# Tuning an antibody against a ribonuclease P protein

The target is the ribonuclease P protein component of a Bacteroidales bacterium: MDFGFPKHEKVCFKKDIDALLESGDVVFRYPLRVLYRNNTGSECHRALFTVPKKSFKRAVVRNLLKRRMREAYRHLKHLLGGEPFCDLMFIYVAKEIKDYGSIFSKMGEILVKIAGSGTKGNDLPAADAAEVL

The starting antibody Fv, numbered sequentially along each chain: VH: EVQLQESGPSLVKPSQTLSLTCSVTGDSVASDDWSWIRKFPGNKLEYMGYISSSGITYYHPSLKSRISITRDTSKNQYYLQLNSVTTEDTATYYCARNSGDYWGQGTSVTVSS VL: DIVLTQSPATLSVTPGDSVSLSCRASQSVRKALHWYQQKSHESPRLLIKYASVRSSGIPSRFSGSGSGTDFTLSINSVETEDFGMYFCQQSLQSHRTFGGGTKLEIK

The two are predicted to dock like this:
């Protein structure tokens, strides 16, 4: 499975989803908001993709955007590396339908930033921190 | 389909301001990052800077004192201003989306008296 | 300010040869390193994203590797359409920078 996203790489337990919502760290690159936290109980990174029904009433549109986020993640998840493993919740926050290239670009930036946060000792410059808004 | 097109003067005198426009179709300038890149004679590229979807600008340090990148979301355009140009600013100027998944065709600008 | 140094400046090869182009960063860019191709009279073309991810439509003879400060673009069995300029670019810092380029030319 060259670019798989198998079941064990999905966040599926309510307790883990609740932990992300309660105490997850945030990285933001429009159109994506990502909550993440260390996952010491798993042997892999795990991801969950959400598109708010408030933003897109039609299920076919929400599924299209989820598919674009999952496809980008499958190609980019190696940027997270090994330990520490994370749980990640990807939230699509735009009101318009962004193309795959745009989603891919922003997901790459997010995953590089998340991977860098696990290598303590180098803080990001203040200008880079402003991009999280 | 996303398309970018540069427009502006092909000849600018030294000490003047170079002003270029990038017109975008197929995407919103409010919803992605938009870059200016130039290619000098001798095939060297310089990433001049970009304006983010939040409107924050990031510039090459060597240009920071004389560059401005702005946008007009109602026209779906973004702009380059480069002040106090010299012959060393002679280049082909490109606009590009994000990390360069879409590019304009480029516009040649000569700085000469 | 992160400086990217590309070597060699020029690489003369015969079609069918396999080649490697080097990009070295003055400090770690982790995996935020991208490769572009520019042929004569064309706009630049994104080849490789994040050190190793081929952009859509890029032939499999192109591959990238590296992390931190040392990166390589490999072209397996160079084809005649591959001649031109190759640039690396880092996006770790908010102000992005290009390397000086490598010219791939026919021997």
């Amino acid at each position: 499975m060259d670019f798989g996203f198998p079941k064990h790489e999905k966040v599926c337990f309510k307790k883990d989803i609740d932990a992300l919502l309660e105490s997850g760290d945030v990285v933001f690159r429009y159109p994506l908001r990502v909550l993440y936290r260390n996952n010491t109980g798993s042997e892999c990174h795990r991801a969950l993709f959400t598109v708010p029904k408030k933003s897109f009433k039609r299920a076919v549109v929400r599924n299209l955007l989820k598919r674009r986020m999952r496809e980008a993640y499958r190609h980019l998840k190696h940027l997270l590396g090994g330990e520490p493993f994370c749980d990640l919740m990807f939230i699509y926050v735009a009101k318009e339908i962004k193309d795959y290239g745009s989603i891919f670009s922003k997901m790459g930036e997010i995953l590089v930033k998340i991977a860098g946060s696990g290598t303590k000792g180098n803080d990001l410059p203040a200008a880079d921190a402003a991009e999280v808004l | 389909e996303v398309q970018l097109q540069e427009s502006g003067p092909s000849l600018v005198k030294p000490s003047q301001t170079l002003s270029l426009t990038c017109s975008v179709t197929g995407d919103s300038v409010a919803s992605d990052d938009w870059s200016w890149i130039r290619k000098f004679p001798g095939n060297k590229l310089e990433y001049m800077g970009y304006i983010s979807s939040s409107g924050i600008t990031y510039y090459h340090p060597s240009l920071k004192s004389r560059i401005s990148i702005t946008r007009d979301t109602s026209k779906n355009q973004y702009y380059l201003q480069l002040n106090s140009v010299t012959t060393e600013d002679t280049a082909t100027y490109y606009c590009a989306r994000n990390s360069g998944d879409y590019w304009g065709q480029g516009t040649s600008v000569t700085v000469s008296s | 300010d992160i400086v990217l140094t590309q070597s060699p400046a020029t690489l003369s090869v015969t079609p069918g040869d396999s080649v490697s182009l080097s990009c070295r960063a003055s400090q770690s860019v982790r995996k935020a390193l991208h490769w572009y191709q520019q042929k004569s009279h064309e706009s630049p073309r994104l080849l490789i994203k994040y050190a190793s991810v081929r952009s859509s439509g890029i032939p499999s003879r192109f591959s990238g590797s590296g992390s931190g400060t040392d990166f390589t673009l490999s072209i397996n069995s160079v084809e005649t359409e591959d001649f031109g300029m190759y640039f690396c670019q880092q996006s770790l810092q908010s102000h992005r920078t290009f390397g000086g380029g490598t010219k791939l030319e026919i021997k």

All structures and binding changes here are computed predictions, not measurements.

## Variant 1

Q: Heavy-chain Ser53, in CDR-H2, grazes target Tyr30 and Lys106. What would you anticipate from p.Ser53Tyr?

A: Essentially no change in predicted binding, so serine stays. The tyrosine rests against target Tyr30 and Asp128, but heavy-chain Asn98 loses contact with target Ser105, possibly offsetting that gain.

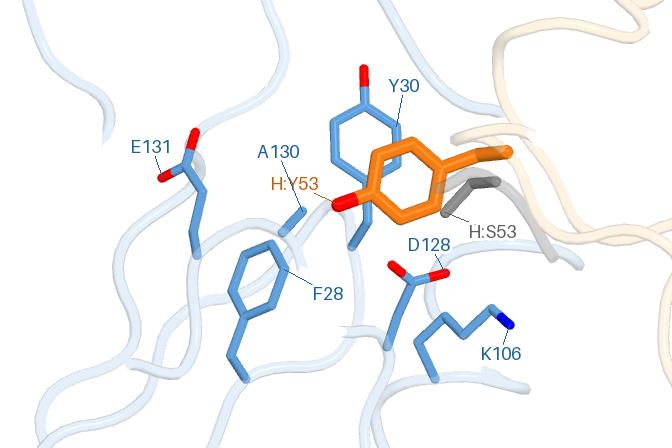
Heavy-chain p.Ser53Tyr, with the old side chain gray, the new one orange, and target residues including Tyr30, Lys106 and Asp128 blue. Throughout, dashed lines are the polar contacts of just the one model drawn; the text goes by what most predictions agree on, which may be fewer bonds.

## Variant 2

Q: Heavy-chain Asp32, in CDR-H1, salt-bridges target Lys98 and hydrogen-bonds to target Ser102. Does p.Asp32His enhance binding?

A: No, predicted binding falls sharply, and aspartate stays. No reliable pose emerges, probably because histidine lacks the negative charge that pairs with the lysine.

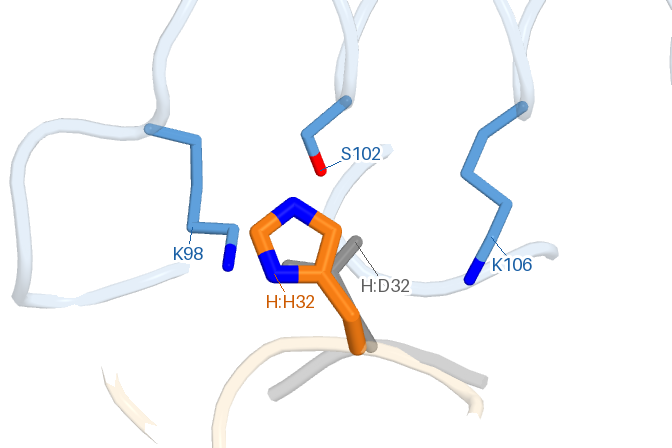
Heavy-chain p.Asp32His overlaid on the baseline pose, near target Lys98, Ser102 and Lys106.

## Variant 3

Q: Would heavy-chain p.Asp32Gln, replacing that same link to target Lys98 and Ser102, give the target a stronger partner?

A: No, a much weaker one is predicted, and the baseline stands. The complex cannot be modelled confidently. Glutamine can hydrogen-bond but is neutral and longer, suggesting that polarity alone is insufficient.

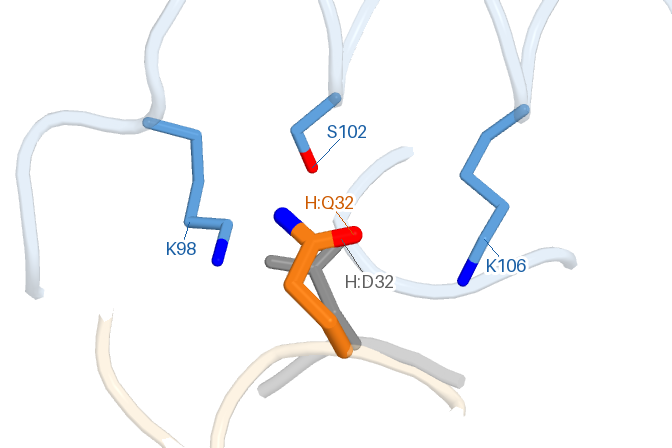
Heavy-chain p.Asp32Gln overlaid on the baseline pose, near target Lys98, Ser102 and Lys106.

## Variant 4

Q: Light-chain Tyr50, in CDR-L2, lies against target Leu76, Leu79, Gly108 and Val112 and hydrogen-bonds to target Glu109's backbone. Which way does affinity move with p.Tyr50Asn?

A: Steeply downward in the prediction, so tyrosine stays. The pose becomes uncertain. Small, polar asparagine probably cannot cover this hydrophobic patch between helices.

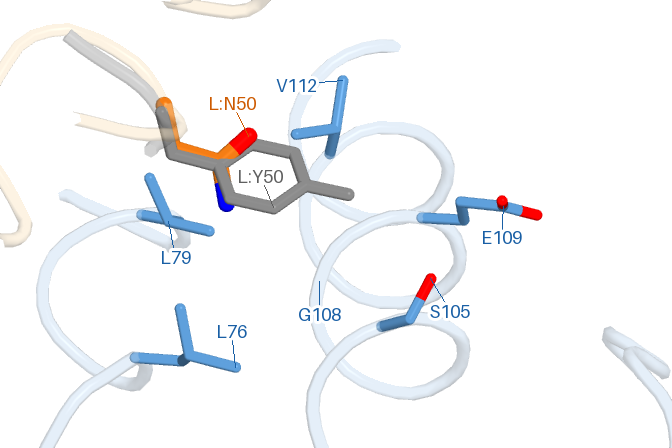
Light-chain p.Tyr50Asn overlaid on the baseline pose, near target Leu76, Leu79, Gly108, Glu109 and Val112.

## Variant 5

Q: Heavy-chain Ser99, in CDR-H3, just brushes target Ser105. What would you expect from p.Ser99Pro?

A: About the same computed binding, so the baseline holds. Proline settles against target Ser105 while heavy-chain Asn98 loses that contact, apparently an even trade.

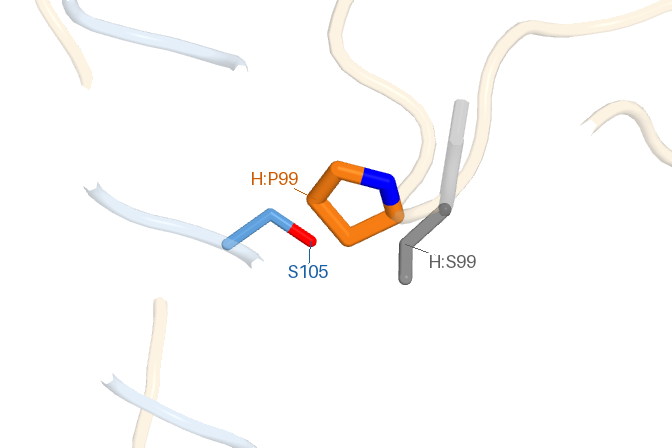
Heavy-chain p.Ser99Pro beside target Ser105.

## Variant 6

Q: Heavy-chain Tyr58, in CDR-H2, has no consistent target contact. Does p.Tyr58Leu enhance binding?

A: No, it greatly reduces predicted binding and is discarded. No dependable pose is found, and contacts do not explain why. The ring may support the antibody's own structure.

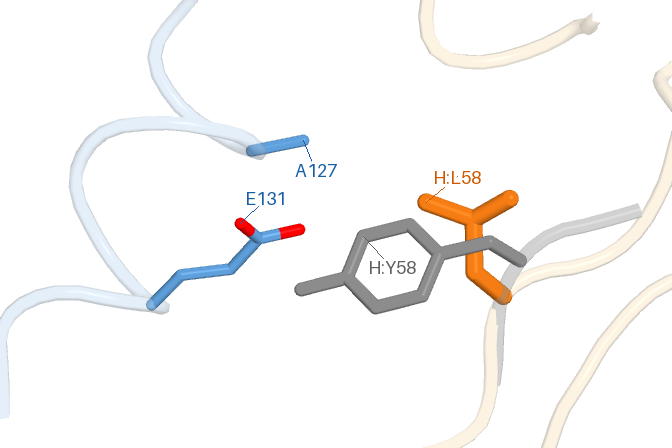
Heavy-chain p.Tyr58Leu overlaid on the baseline pose, near target Ala127 and Glu131.

## Variant 7

Q: Light-chain Lys31, in CDR-L1, leans on target Leu79. Does p.Lys31Gly make a stronger partner than the baseline?

A: Yes, a stronger one is predicted, and it becomes the baseline. Glycine hardly reaches the leucine and adds no contacts. Removing a charge beside a hydrophobic patch may help, as may extra backbone freedom.

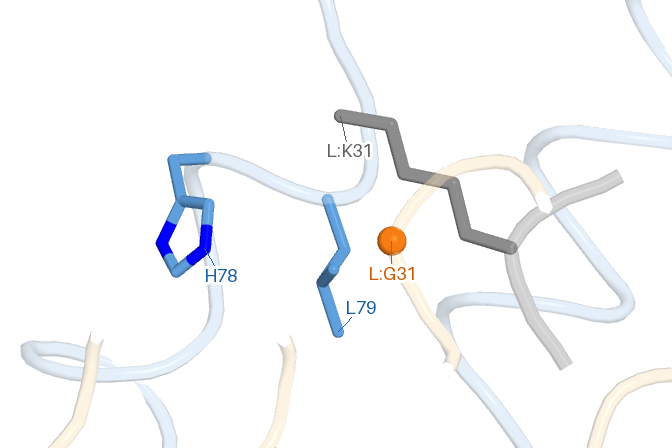
Light-chain p.Lys31Gly beside target His78 and Leu79.

## Variant 8

Q: Light-chain Leu92, in CDR-L3, skims target Val112. Where does affinity go with p.Leu92Val?

A: Predicted affinity stays put, and leucine remains. Heavy-chain Arg97 picks up contact with target Ser102, but the new valine also only skims the target, so this position probably contributes little.

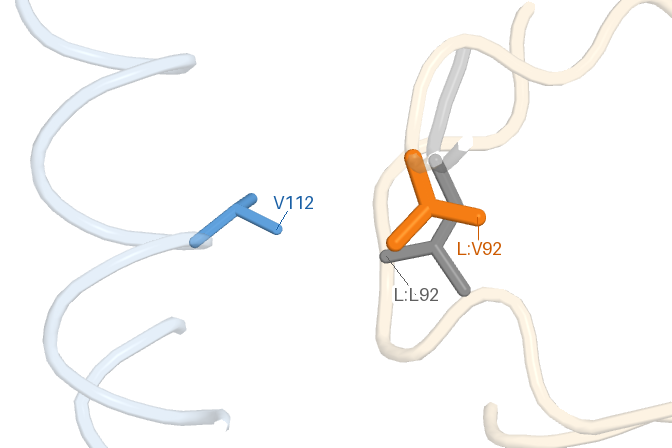
Light-chain p.Leu92Val beside target Val112.

## Variant 9

Q: Heavy-chain Arg97, in CDR-H3, salt-bridges target Asp99. If you tried p.Arg97Tyr, what would you anticipate?

A: A large predicted decline, so arginine stays. The antibody cannot be placed reliably, likely because neutral tyrosine cannot replace the charge pair.

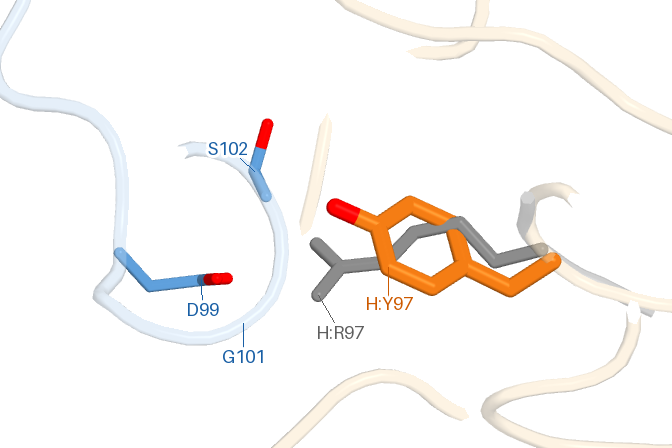
Heavy-chain p.Arg97Tyr overlaid on the baseline pose, near target Asp99, Gly101 and Ser102.

## Variant 10

Q: Heavy-chain Asn98, in CDR-H3, sits against target Ser105. Does p.Asn98Gln enhance binding?

A: Yes, predicted binding improves, and the mutation joins the baseline. Glutamine hydrogen-bonds to target Glu109, plausibly because its extra methylene extends the amide's reach. Heavy-chain Arg97 also meets target Ser102. These gains seem to outweigh like charges drawing closer: heavy-chain Arg97 to target Lys98, and heavy-chain Asp101 to target Asp99.

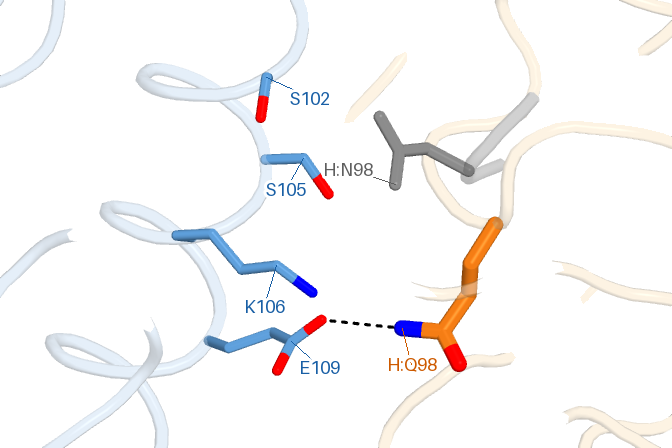
Heavy-chain p.Asn98Gln among target Ser102, Ser105, Lys106 and Glu109.

## Variant 11

Q: Heavy-chain Ser53 now grazes only target Tyr30. Does p.Ser53Tyr make this updated baseline a stronger partner?

A: No, an equivalent one is predicted, so serine remains. Tyrosine contacts target Phe28, Tyr30 and Asp128, and that aspartate gains hydrogen bonds from heavy-chain Ser52, Tyr53 and Ser54. However, heavy-chain Ser31 loses its packing against target Tyr30, perhaps cancelling the benefit.

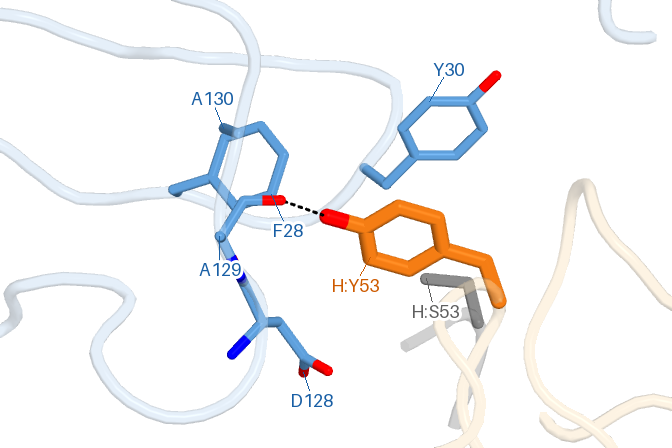
Heavy-chain p.Ser53Tyr near target Phe28, Tyr30 and Asp128.

## Variant 12

Q: Heavy-chain Ser31, in CDR-H1, touches target Tyr30 and hydrogen-bonds to target Glu96 and Lys98. Which direction does affinity take with p.Ser31Phe?

A: Computed affinity drops far, so serine stays. Phenylalanine lies against target Tyr30 and Glu96 and keeps a backbone hydrogen bond to target Lys98, but the side-chain hydrogen bonds vanish. Bulk seems a poor substitute for the hydroxyl.

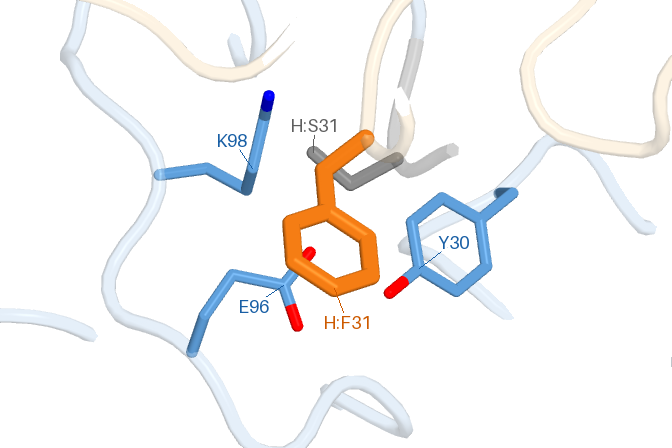
Heavy-chain p.Ser31Phe among target Tyr30, Glu96 and Lys98.

## Variant 13

Q: Light-chain Ser52, in CDR-L2, lightly brushes target Met1 and His78. What would you expect from p.Ser52Asn?

A: Essentially no predicted change, and the baseline holds. Asparagine makes the same glancing contacts, as might be expected for a mild polar swap at the interface's edge.

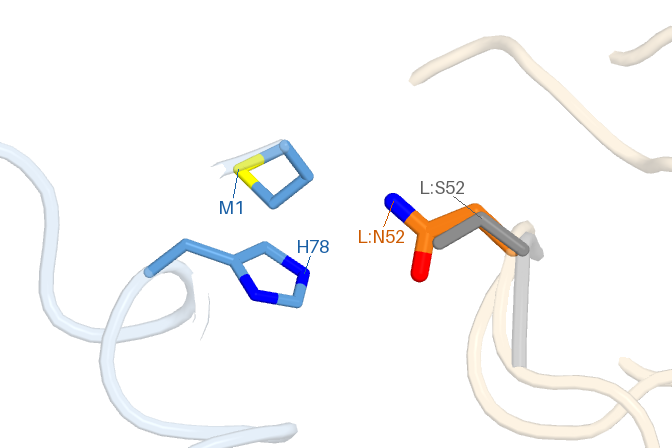
Light-chain p.Ser52Asn near target Met1 and His78.

## Variant 14

Q: Heavy-chain Ser52, in CDR-H2, makes no lasting target contact. Does p.Ser52Asp enhance binding?

A: No, modelled binding is unaltered, and serine is retained. Aspartate finds no steady partner either, so its charge probably has little to act on.

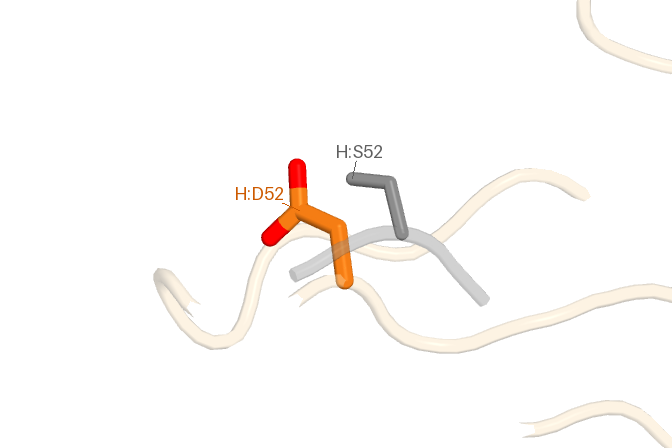
Heavy-chain p.Ser52Asp, with no target residue close enough to show.

## Variant 15

Q: Light-chain Tyr50 now covers target Leu76, Leu79, Phe104 and Gly108 and hydrogen-bonds to the target backbone at Ser105 and Glu109. Does p.Tyr50Ile yield a stronger partner?

A: No, a weaker one is predicted, so tyrosine stays. Isoleucine keeps only the leucine contacts. Together with the asparagine result, this suggests that hydrophobicity does part of the job, while the ring's reach and hydroxyl supply the rest.

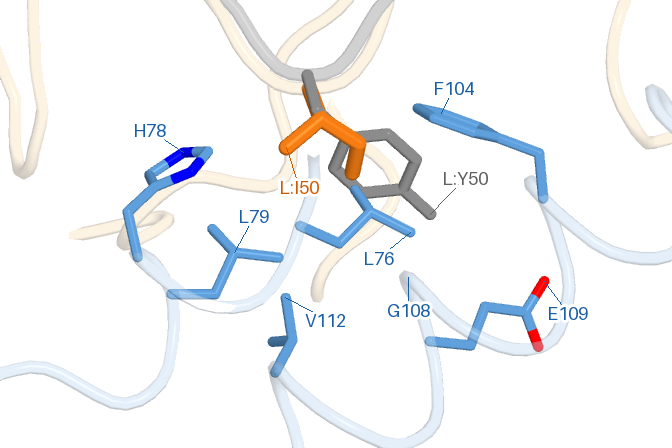
Light-chain p.Tyr50Ile near target Leu76, Leu79, Phe104, Gly108 and Glu109.

## Variant 16

Q: Light-chain Ser94, in CDR-L3, has no regular target partner. Which way does p.Ser94Leu move affinity?

A: Nowhere, by prediction, so the baseline stands. Leucine reaches target Pro125, but light-chain Tyr50 loses its hydrogen bond to target Ser105's backbone. The effects may balance.

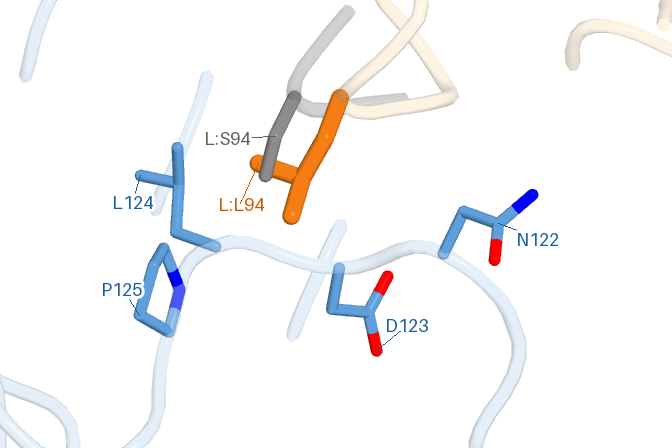
Light-chain p.Ser94Leu near target Asn122, Asp123, Leu124 and Pro125.

## Variant 17

Q: Heavy-chain Tyr58 still lacks a stable target contact. What would you anticipate from p.Tyr58His?

A: Essentially unchanged predicted binding, so tyrosine remains. Histidine only grazes target Asp128. Since leucine fares much worse, a flat ring may matter structurally here, though the contacts cannot confirm it.

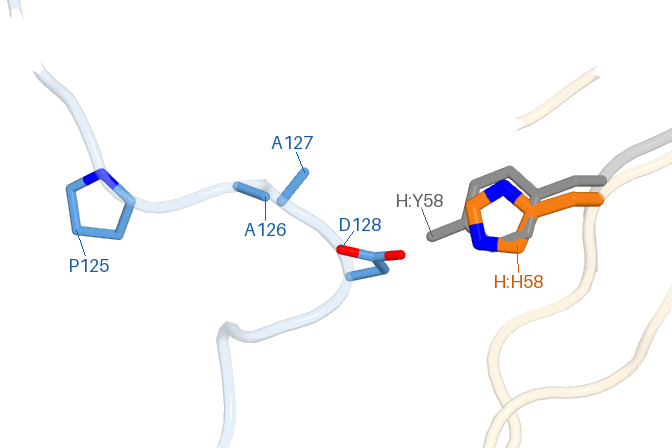
Heavy-chain p.Tyr58His near target Pro125, Ala126, Ala127 and Asp128.

## What this target wants

The best design combines light-chain p.Lys31Gly with heavy-chain p.Asn98Gln. It has a confidently modelled interface and is predicted to bind far better than the starting antibody.

Its sequence: VH: EVQLQESGPSLVKPSQTLSLTCSVTGDSVASDDWSWIRKFPGNKLEYMGYISSSGITYYHPSLKSRISITRDTSKNQYYLQLNSVTTEDTATYYCARQSGDYWGQGTSVTVSS VL: DIVLTQSPATLSVTPGDSVSLSCRASQSVRGALHWYQQKSHESPRLLIKYASVRSSGIPSRFSGSGSGTDFTLSINSVETEDFGMYFCQQSLQSHRTFGGGTKLEIK

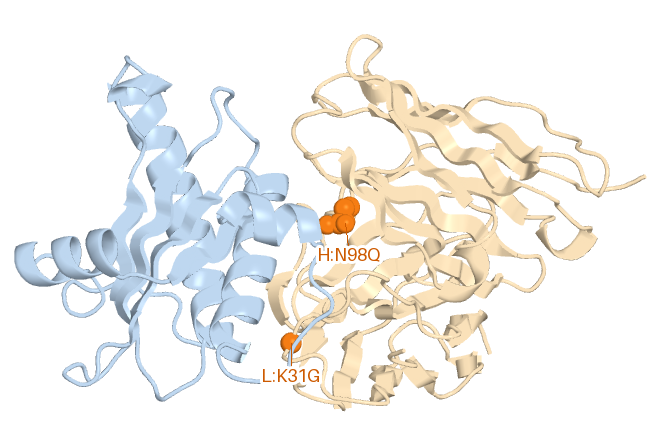
The final complex, with the target pale blue, the antibody pale orange and the mutated side chains as orange spheres.

The predictions favor matched charges at target Lys98 and Asp99, supplied by an aspartate at heavy-chain 32 and an arginine at heavy-chain 97. Further salt bridges, untested by mutation, join heavy-chain Asp27 to target Lys98, heavy-chain Asp33 to target Lys106, and light-chain Arg96 to target Glu109.

They also favor a small hydroxyl at heavy-chain 31 and an amide at heavy-chain 98 long enough to reach target Glu109. The hydrophobic patch around target Leu76, Leu79 and Phe104 is best served by tyrosine at light-chain 50, with glycine preferred over lysine at light-chain 31.

The predictions argue against neutralizing heavy-chain Asp32 or Arg97, putting a bulky hydrophobe at heavy-chain 31, or removing the ring at light-chain 50 or heavy-chain 58. Extra contacts with the target's tail, around Pro125 and Asp128, bring no clear predicted gain.